# Design review: a minibinder for an AMIN-like domain

Target sequence: MLVQKAEIACCEGYDRIVFAFEGFHHPTWKVRYVHAPIQQCASGNNIAVTGNAFLQISMDTAQAHTDAGQPTITERDRHLNCRNLKQLVLTCDFEAKVGFVLGLASKKPYRLIELQNPTRLVVDVKN

Starting binder sequence: QVYYSLKSPTPISSSERDEKMMKIYIIPLKNDSNQWRIKIGGTDRTGNSNNEYRIVVVDGDDEEEKDFLLEAIEEIIEELEQ

A model of the two together, with the target as the first chain:
């Protein structure tokens, strides 16, 4: 699945990220809180992420570039001013795995919502 | 602000909305972790929108996580009824 974009909304009650995909199928995804240091999956290099809690979103089988190699997620490290969500980082786009890490001010409940037409994955974190 | 409503933007009157019979289904999904995972869908009285559904997942079993799930369910039902 092609990850086409990630859009951010700072809402009352939660901060929202919407991942859009090409086609009709969602990737297999996993979400968990992780501890620093946050590392790029291929190089192992540390990535500086702002926050006191880090939520990892992993997607398999997915890619954040076209088959011609053009990146679809052009801003790979985004700094944000939501109440909780402070940073969104693309940490992996390698071997059909796409990974993001959220830098959060605090560890809060989260939820995910799968949508169709178009195919999307919504990630909400309480703020 | 990004919120996903793909339903009609035109308001439905209260009497029209009360007459529209909506069948909502909620199906618990298997998972192997400490997560609430459900599938929610619905149809109008003519069977339209029966292919529209949401899968909602919330991690944890505390009251705060339950409330966060319930808020999503309420929003999804409201969207499906439009």
């Amino acid at each position: 699945m092609l990850v086409q974009k990630a859009e951010i909304a700072c809402c009352e009650g939660y901060d929202r990220i919407v991942f859009a995909f090409e086609g009709f199928h969602h990737p297999t995804w996993k979400v968990r809180y992780v501890h620093a240091p946050i590392q790029q999956c291929a190089s192992g290099n540390n990535i500086a992420v702002t926050g006191n809690a880090f939520l990892q979103i992993s997607m398999d089988t997915a890619q954040a570039h076209t088959d011609a190699g053009q990146p679809t997620i052009t801003e790979r490290d985004r700094h944000l001013n939501c109440r909780n969500l402070k940073q969104l980082v693309l940490t992996c786009d390698f071997e059909a795995k796409v990974g993001f890490v959220l830098g959060l001010a605090s560890k809060k409940p989260y939820r995910l919502i799968e949508l169709q037409n178009p195919t999307r994955l919504v990630v909400d974190v309480k703020n | 602000q990004v919120y996903y409503s793909l339903k009609s933007p035109t308001p439905i009157s209260s009497s029209e909305r009360d007459e529209k019979m909506m069948k909502i289904y909620i199906i618990p999904l298997k998972n192997d972790s400490n997560q609430w995972r459900i599938k929610i869908g619905g149809t109008d009285r003519t069977g339209n929108s029966n292919n529209e559904y949401r899968i909602v997942v919330v991690d944890g079993d505390d009251e705060e996580e339950k409330d966060f799930l319930l808020e999503a369910i309420e929003e999804i039902i409201e969207e499906l009824e439009q």

The target was an AMIN-like domain-containing protein from a Verrucomicrobiota bacterium, possibly just one domain of it. The site centred on the target strand from Tyr110 to Leu115. The 82-residue binder laid its third strand alongside, pairing with the backbone of target Leu112 and Glu114, while its second helix covered target Pro109, Arg111 and their neighbours.

All structures and binding effects here were computed, not measured, and however plausible remain predictions. Each round was made on the baseline, the best design up to that point. Substitutions always refer to the binder.

## The N-terminal loop and the paired strand

Round 1 made Y4F, removing the hydroxyl from a loop tyrosine that rested on target Val18. The model suggested no real effect on recognition, and the baseline stayed. Phe4 lay against target Arg16 instead, so the hydroxyl appeared dispensable in this design.

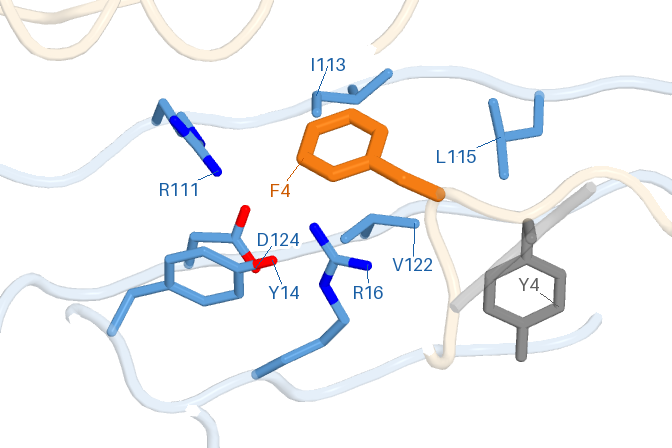
Y4F near target Tyr14, Arg16 and Arg111, with the old side chain in gray, the new one in orange and target residues in blue. Throughout, dashed lines are the polar contacts of just the one model drawn; the text follows the consensus of the predictions, so the two can differ.

Round 2 combined R54I and V56T in the third strand. Arg54 had lain across target Ile113 and Leu115, and Val56 against Ile113. Predicted binding was tighter, and this design became the baseline.

Ile54 took over the backbone pairing with target Glu114 from binder Ile55, while Thr56 paired with target Leu112 and touched Trp29. Binder Tyr53 moved from target Gln116 onto Ile113 and Leu115, and binder Arg37 gained a salt bridge to Glu114. The strand had apparently slipped by one residue, bringing an aromatic ring onto the hydrophobic pair. Both new residues are beta-branched and suit a strand, but neither could be credited alone.

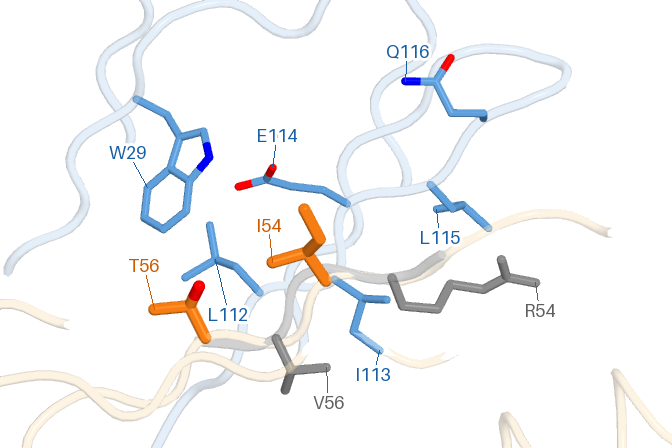
R54I and V56T beside target Trp29 and Leu112 through Gln116.

Round 3 tried Y53E, putting an acid in place of the ring on target Ile113 and Leu115. Afterwards, the binder was predicted to hold on far more loosely than the baseline. Glu53 only grazed target Glu114, the binder repositioned, and the salt bridges from binder Arg37 to Glu114 and binder Glu75 to target Arg16 disappeared. A carboxylate was probably a poor cover for a hydrophobic patch next to another acid.

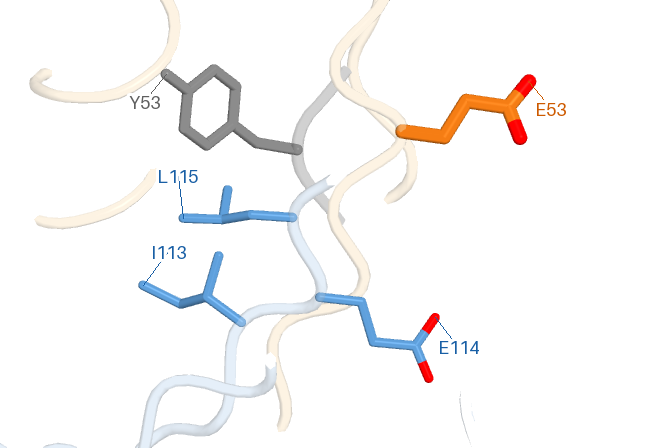
Y53E beside target Ile113, Glu114 and Leu115.

Round 4 made Y53F, trimming only the hydroxyl from the same ring over target Ile113 and Leu115. In this variant, predicted recognition was much poorer. Phe53 kept Leu115 but lost Ile113. The hydroxyl may have helped seat the ring, although no hydrogen bond from it was seen.

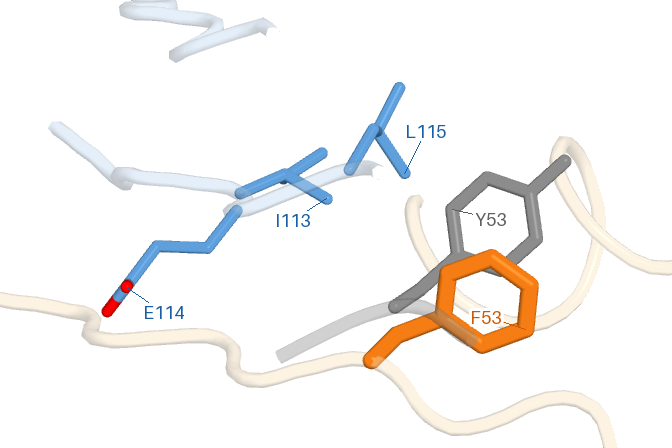
Y53F beside target Ile113, Glu114 and Leu115.

## The helices and their strand neighbours

Round 5 introduced S15I in the first helix, where the serine had no lasting contact with the target. The model suggested that this greatly hindered recognition. Ile15 did not engage the target either, yet binder Tyr53 lost target Ile113. The effect was presumably indirect, and the contacts did not reveal how it arose.

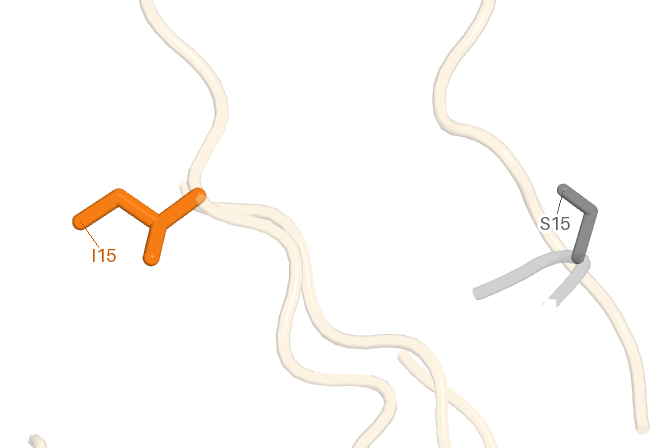
S15I, with the old binder laid onto the new pose and no target residue near enough to draw.

Round 6 paired Y53L with E64Q. Tyr53 had covered target Ile113 and Leu115, while Glu64, in the second helix, touched target Pro109 and formed a salt bridge with Lys126. The binder came out as likely much looser than the baseline. Leu53 reached only Leu115, and neutral Gln64 made no persistent contact. The binder's Arg37 salt bridge and the contact of its Glu65 with Pro109 also went. Either the smaller side chain or the missing charge could have been responsible.

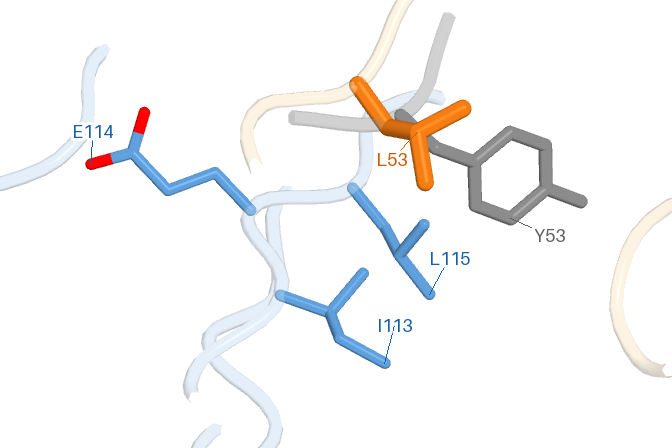
Y53L beside target Ile113, Glu114 and Leu115.

Round 7 combined F68Y and E75Q in the second helix. Phe68 had nestled among target Tyr14, Pro109, Tyr110, Arg111, Asp124 and Lys126, with a backbone hydrogen bond to Arg111. Glu75 had formed a salt bridge with target Arg16. With both substitutions, the expected hold on the target was far weaker. The model could not place the binder reliably, so the new contacts were unknown. A hydroxyl in a crowded pocket and the loss of a charge pair were both plausible causes.

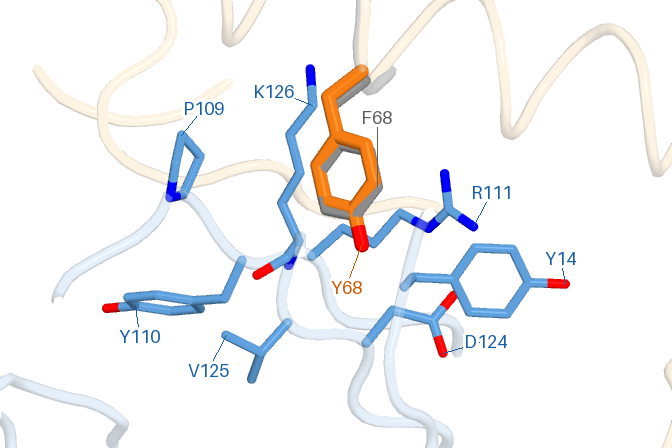
F68Y among target Tyr14, Pro109 to Arg111 and Asp124 to Lys126.

Round 8 tested F68L alone, exchanging the ring in that pocket for a smaller branched chain. Modelled recognition fell well below the baseline. Leu68 kept target Pro109, Tyr110, Lys126 and the hydrogen bond to Arg111, but no longer reached Tyr14 or Asp124. Binder Val58 gained backbone pairing with Tyr110, while binder Val57 came off Arg111 and Glu65 off Pro109. Leucine probably underfilled the pocket.

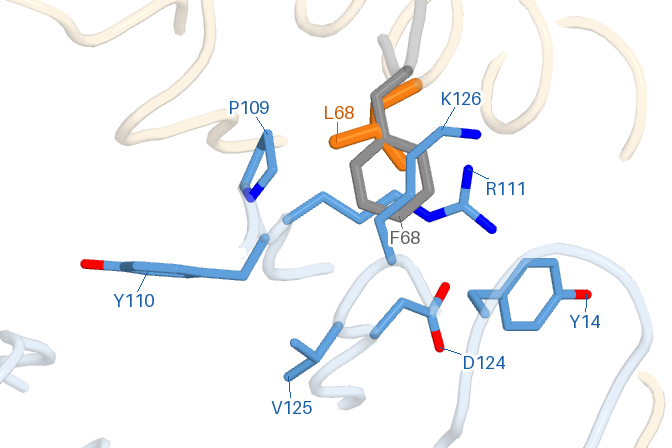
F68L among target Tyr14, Pro109 to Arg111 and Asp124 to Lys126.

Round 9 made I54L at the strand residue that touched target Glu114 and paired with its backbone. The model indicated a large loss of recognition. Leu54 retained both interactions, but binder Arg37 lost its salt bridge to Glu114. Isoleucine's beta branch may have steadied the strand and its surroundings in a way that leucine could not.

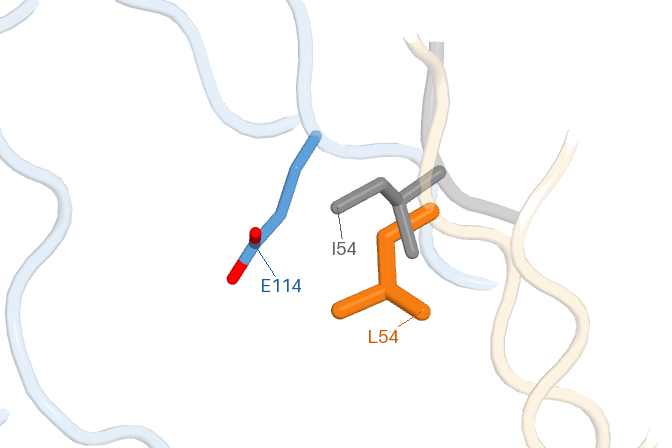
I54L beside target Glu114.

## The Ile113–Leu115 patch and the pocket by Tyr14

Round 10 tried Y53N, placing a small amide where the tyrosine spanned target Ile113 and Leu115. Computed binding was looser than the baseline. Asn53 touched only Leu115, and binder Glu65 and Phe68 both left target Pro109. New backbone pairing between binder Val58 and target Tyr110, and a salt bridge from binder Glu71 to target Arg111, may have softened the loss. Phenylalanine had fared worse here, so hydrophobicity alone did not explain the position.

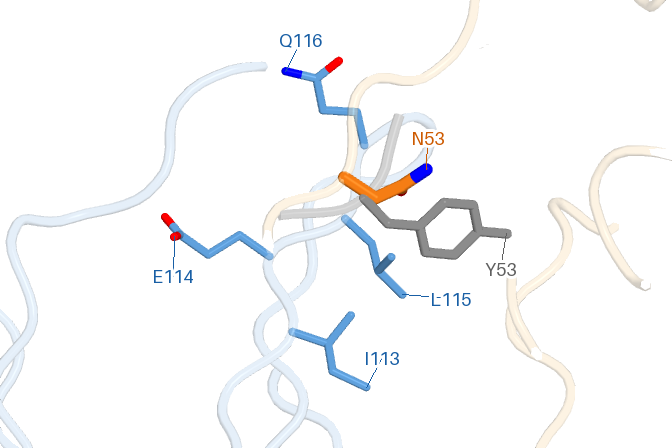
Y53N beside target Ile113 through Gln116.

Round 11 joined Y53R with A72M. Tyr53 had rested on target Ile113 and Leu115, and Ala72, in the second helix, on target Arg111. The resulting binder was predicted to grip far less tightly. Arg53 still covered both hydrophobic residues, and Met72 touched Ile113 as well as Arg111, though binder Val57 lost Arg111. Arginine may have been a poor stand-in for the ring, or methionine may have crowded the helix, and the two could not be separated.

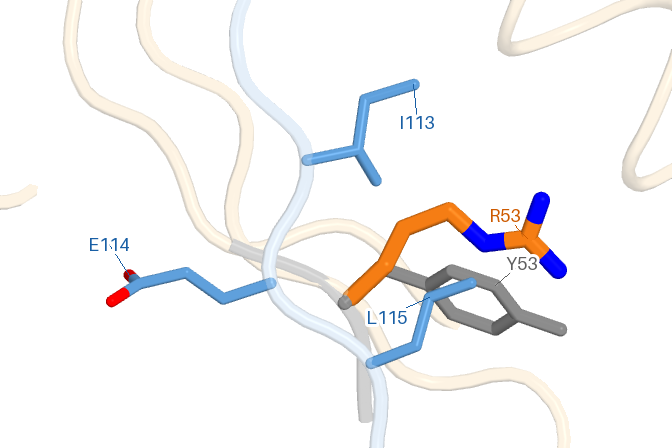
Y53R beside target Ile113, Glu114 and Leu115.

Round 12 made Y53W, enlarging the ring over target Ile113 and Leu115. Recognition was predicted to be far poorer than in the baseline. Trp53 touched Leu115 but not Ile113, and the binder's Arg37 salt bridge broke, although its Asp59 gained contact with target Tyr110. The patch seemed to favor tyrosine's particular shape and polarity over simple aromatic bulk.

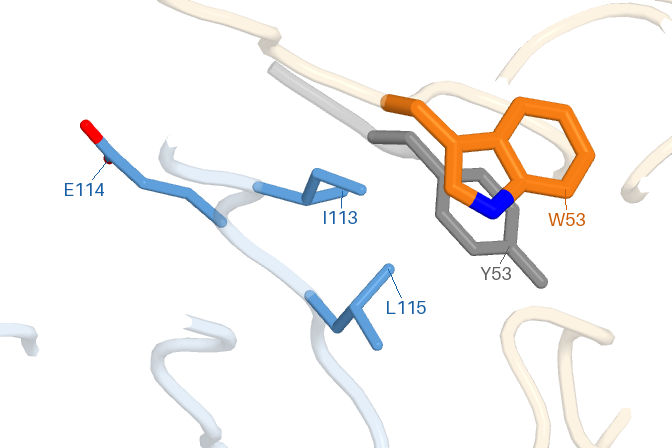
Y53W beside target Ile113, Glu114 and Leu115.

Round 13 put a flexible chain, F68M, where the ring sat between target Tyr14, Pro109 to Arg111, Asp124 and Lys126. The model suggested that this sharply impaired recognition. Like leucine, Met68 missed Tyr14 and Asp124. The binder settled differently, gaining contacts along target Tyr110 to Leu112 but losing those from its Arg37 to Glu114, Tyr53 to Ile113 and Glu65 to Pro109. A broad, rigid ring was probably needed to span the pocket.

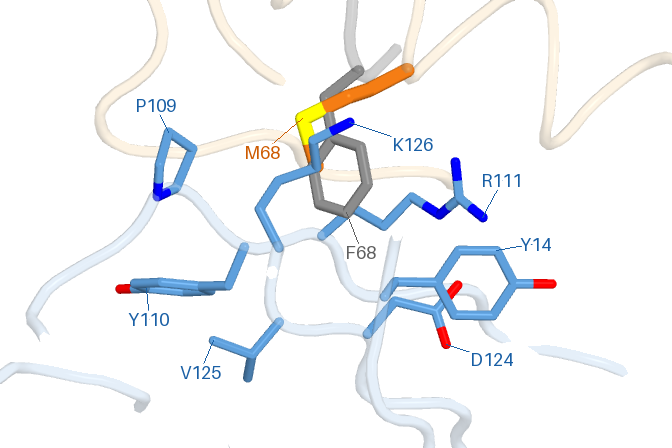
F68M among target Tyr14, Pro109 to Arg111 and Asp124 to Lys126.

Round 14 combined E52Q with F68Y. Glu52, in a loop, had only brushed target Glu114, Leu115 and Gln116, while Phe68 filled the pocket by Tyr14. Predicted binding was much weaker, and again no trustworthy placement emerged. F68Y was common to both such cases, which cast suspicion on its hydroxyl, but it was never tested alone.

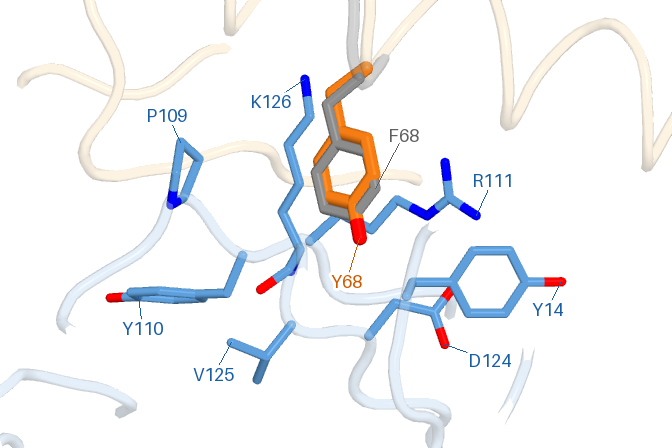
F68Y in the pocket of target Tyr14, Pro109 to Arg111 and Asp124 to Lys126.

## Around Glu114, Arg111 and Tyr110

Round 15 made R37F in the second strand, replacing the arginine that formed a salt bridge with target Glu114. The modelled hold on the target became far looser. Phe37 found no stable partner on the target, and no other contact changed. This was the most direct evidence that the charge pair mattered.

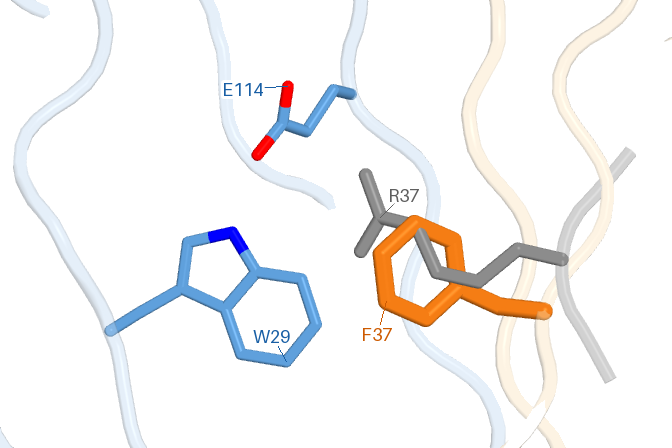
R37F near target Trp29 and Glu114.

Round 16 made A72G, removing the methyl group that lay against target Arg111. Predicted recognition improved over the baseline, and the substitution was carried forward. Gly72 hardly met Arg111, but binder Ile76 now reached target Ile113. Binder Ile54 stopped leaning on target Glu114 while keeping its backbone pairing. Glycine usually destabilizes a helix, but here the extra room may have let the helix settle closer.

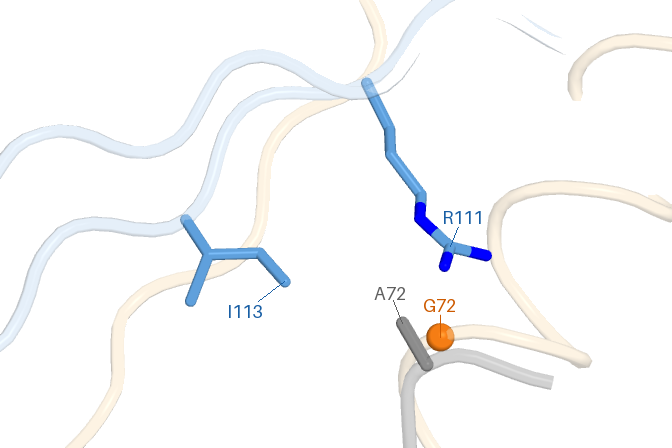
A72G beside target Arg111 and Ile113.

Round 17 made V58A on the new baseline, shortening a loop residue that rested on target Tyr110. The model suggested that this hindered recognition, and it was not kept. Ala58 still touched Tyr110 and gained backbone pairing with it, but the binder moved. Despite new contacts from binder Ile54, Ile55 and Asp59, its Tyr53 lost target Ile113, Glu65 lost Pro109 and Phe68 lost Val125. Valine's bulk probably helped keep those residues in place.

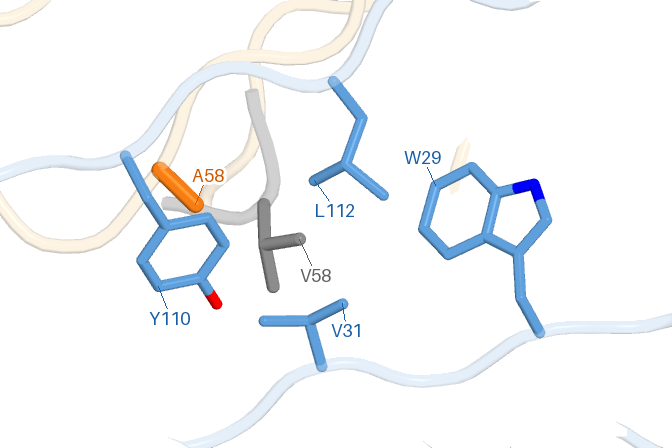
V58A near target Trp29, Val31, Tyr110 and Leu112.

## The resulting interface

The best design came from round 16 and carried R54I, V56T and A72G. It was predicted to bind far better than the starting design, with a confidently modelled interface.

Final binder sequence: QVYYSLKSPTPISSSERDEKMMKIYIIPLKNDSNQWRIKIGGTDRTGNSNNEYIITVVDGDDEEEKDFLLEGIEEIIEELEQ

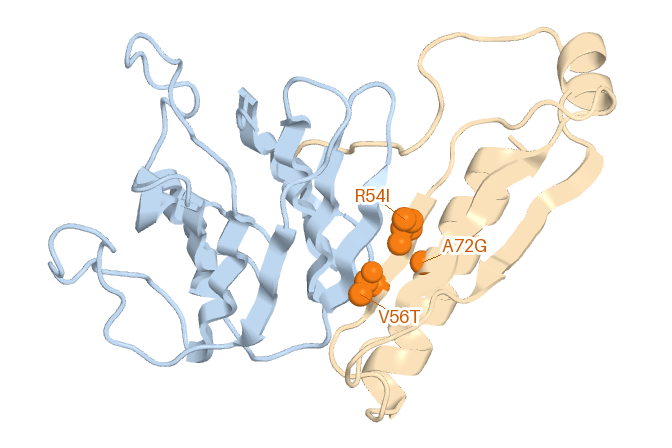
The whole final complex, with the target in pale blue, the binder in pale orange and side chains that differ from the start as orange spheres.

The predictions favored a binder strand paired with the backbone of target Leu112 and Glu114, using beta-branched Ile54 and Thr56, with Val58 against target Tyr110. They preferred tyrosine at binder position 53, across target Ile113 and Leu115, and a positive side chain, Arg37, opposite target Glu114.

On the second helix, they favored phenylalanine at 68 for the pocket by target Tyr14, and glycine at 72, with Ile76 reaching target Ile113. Binder acids complemented the target's basic residues, Glu71 meeting Lys126 and Glu75 meeting Arg16 and Arg111. Neither acid was tested alone, and Glu75 also sat near the like charge of target Asp124.

The predictions argued against replacing Tyr53, even with another aromatic, and against aliphatic side chains at 68, leucine at 54, alanine at 58, isoleucine at 15 or losing the charge at 37. Tyrosine at 68 and methionine at 72 remained suspect, though neither was isolated. Extra backbone pairing with target Tyr110 never made up for the contacts lost alongside it.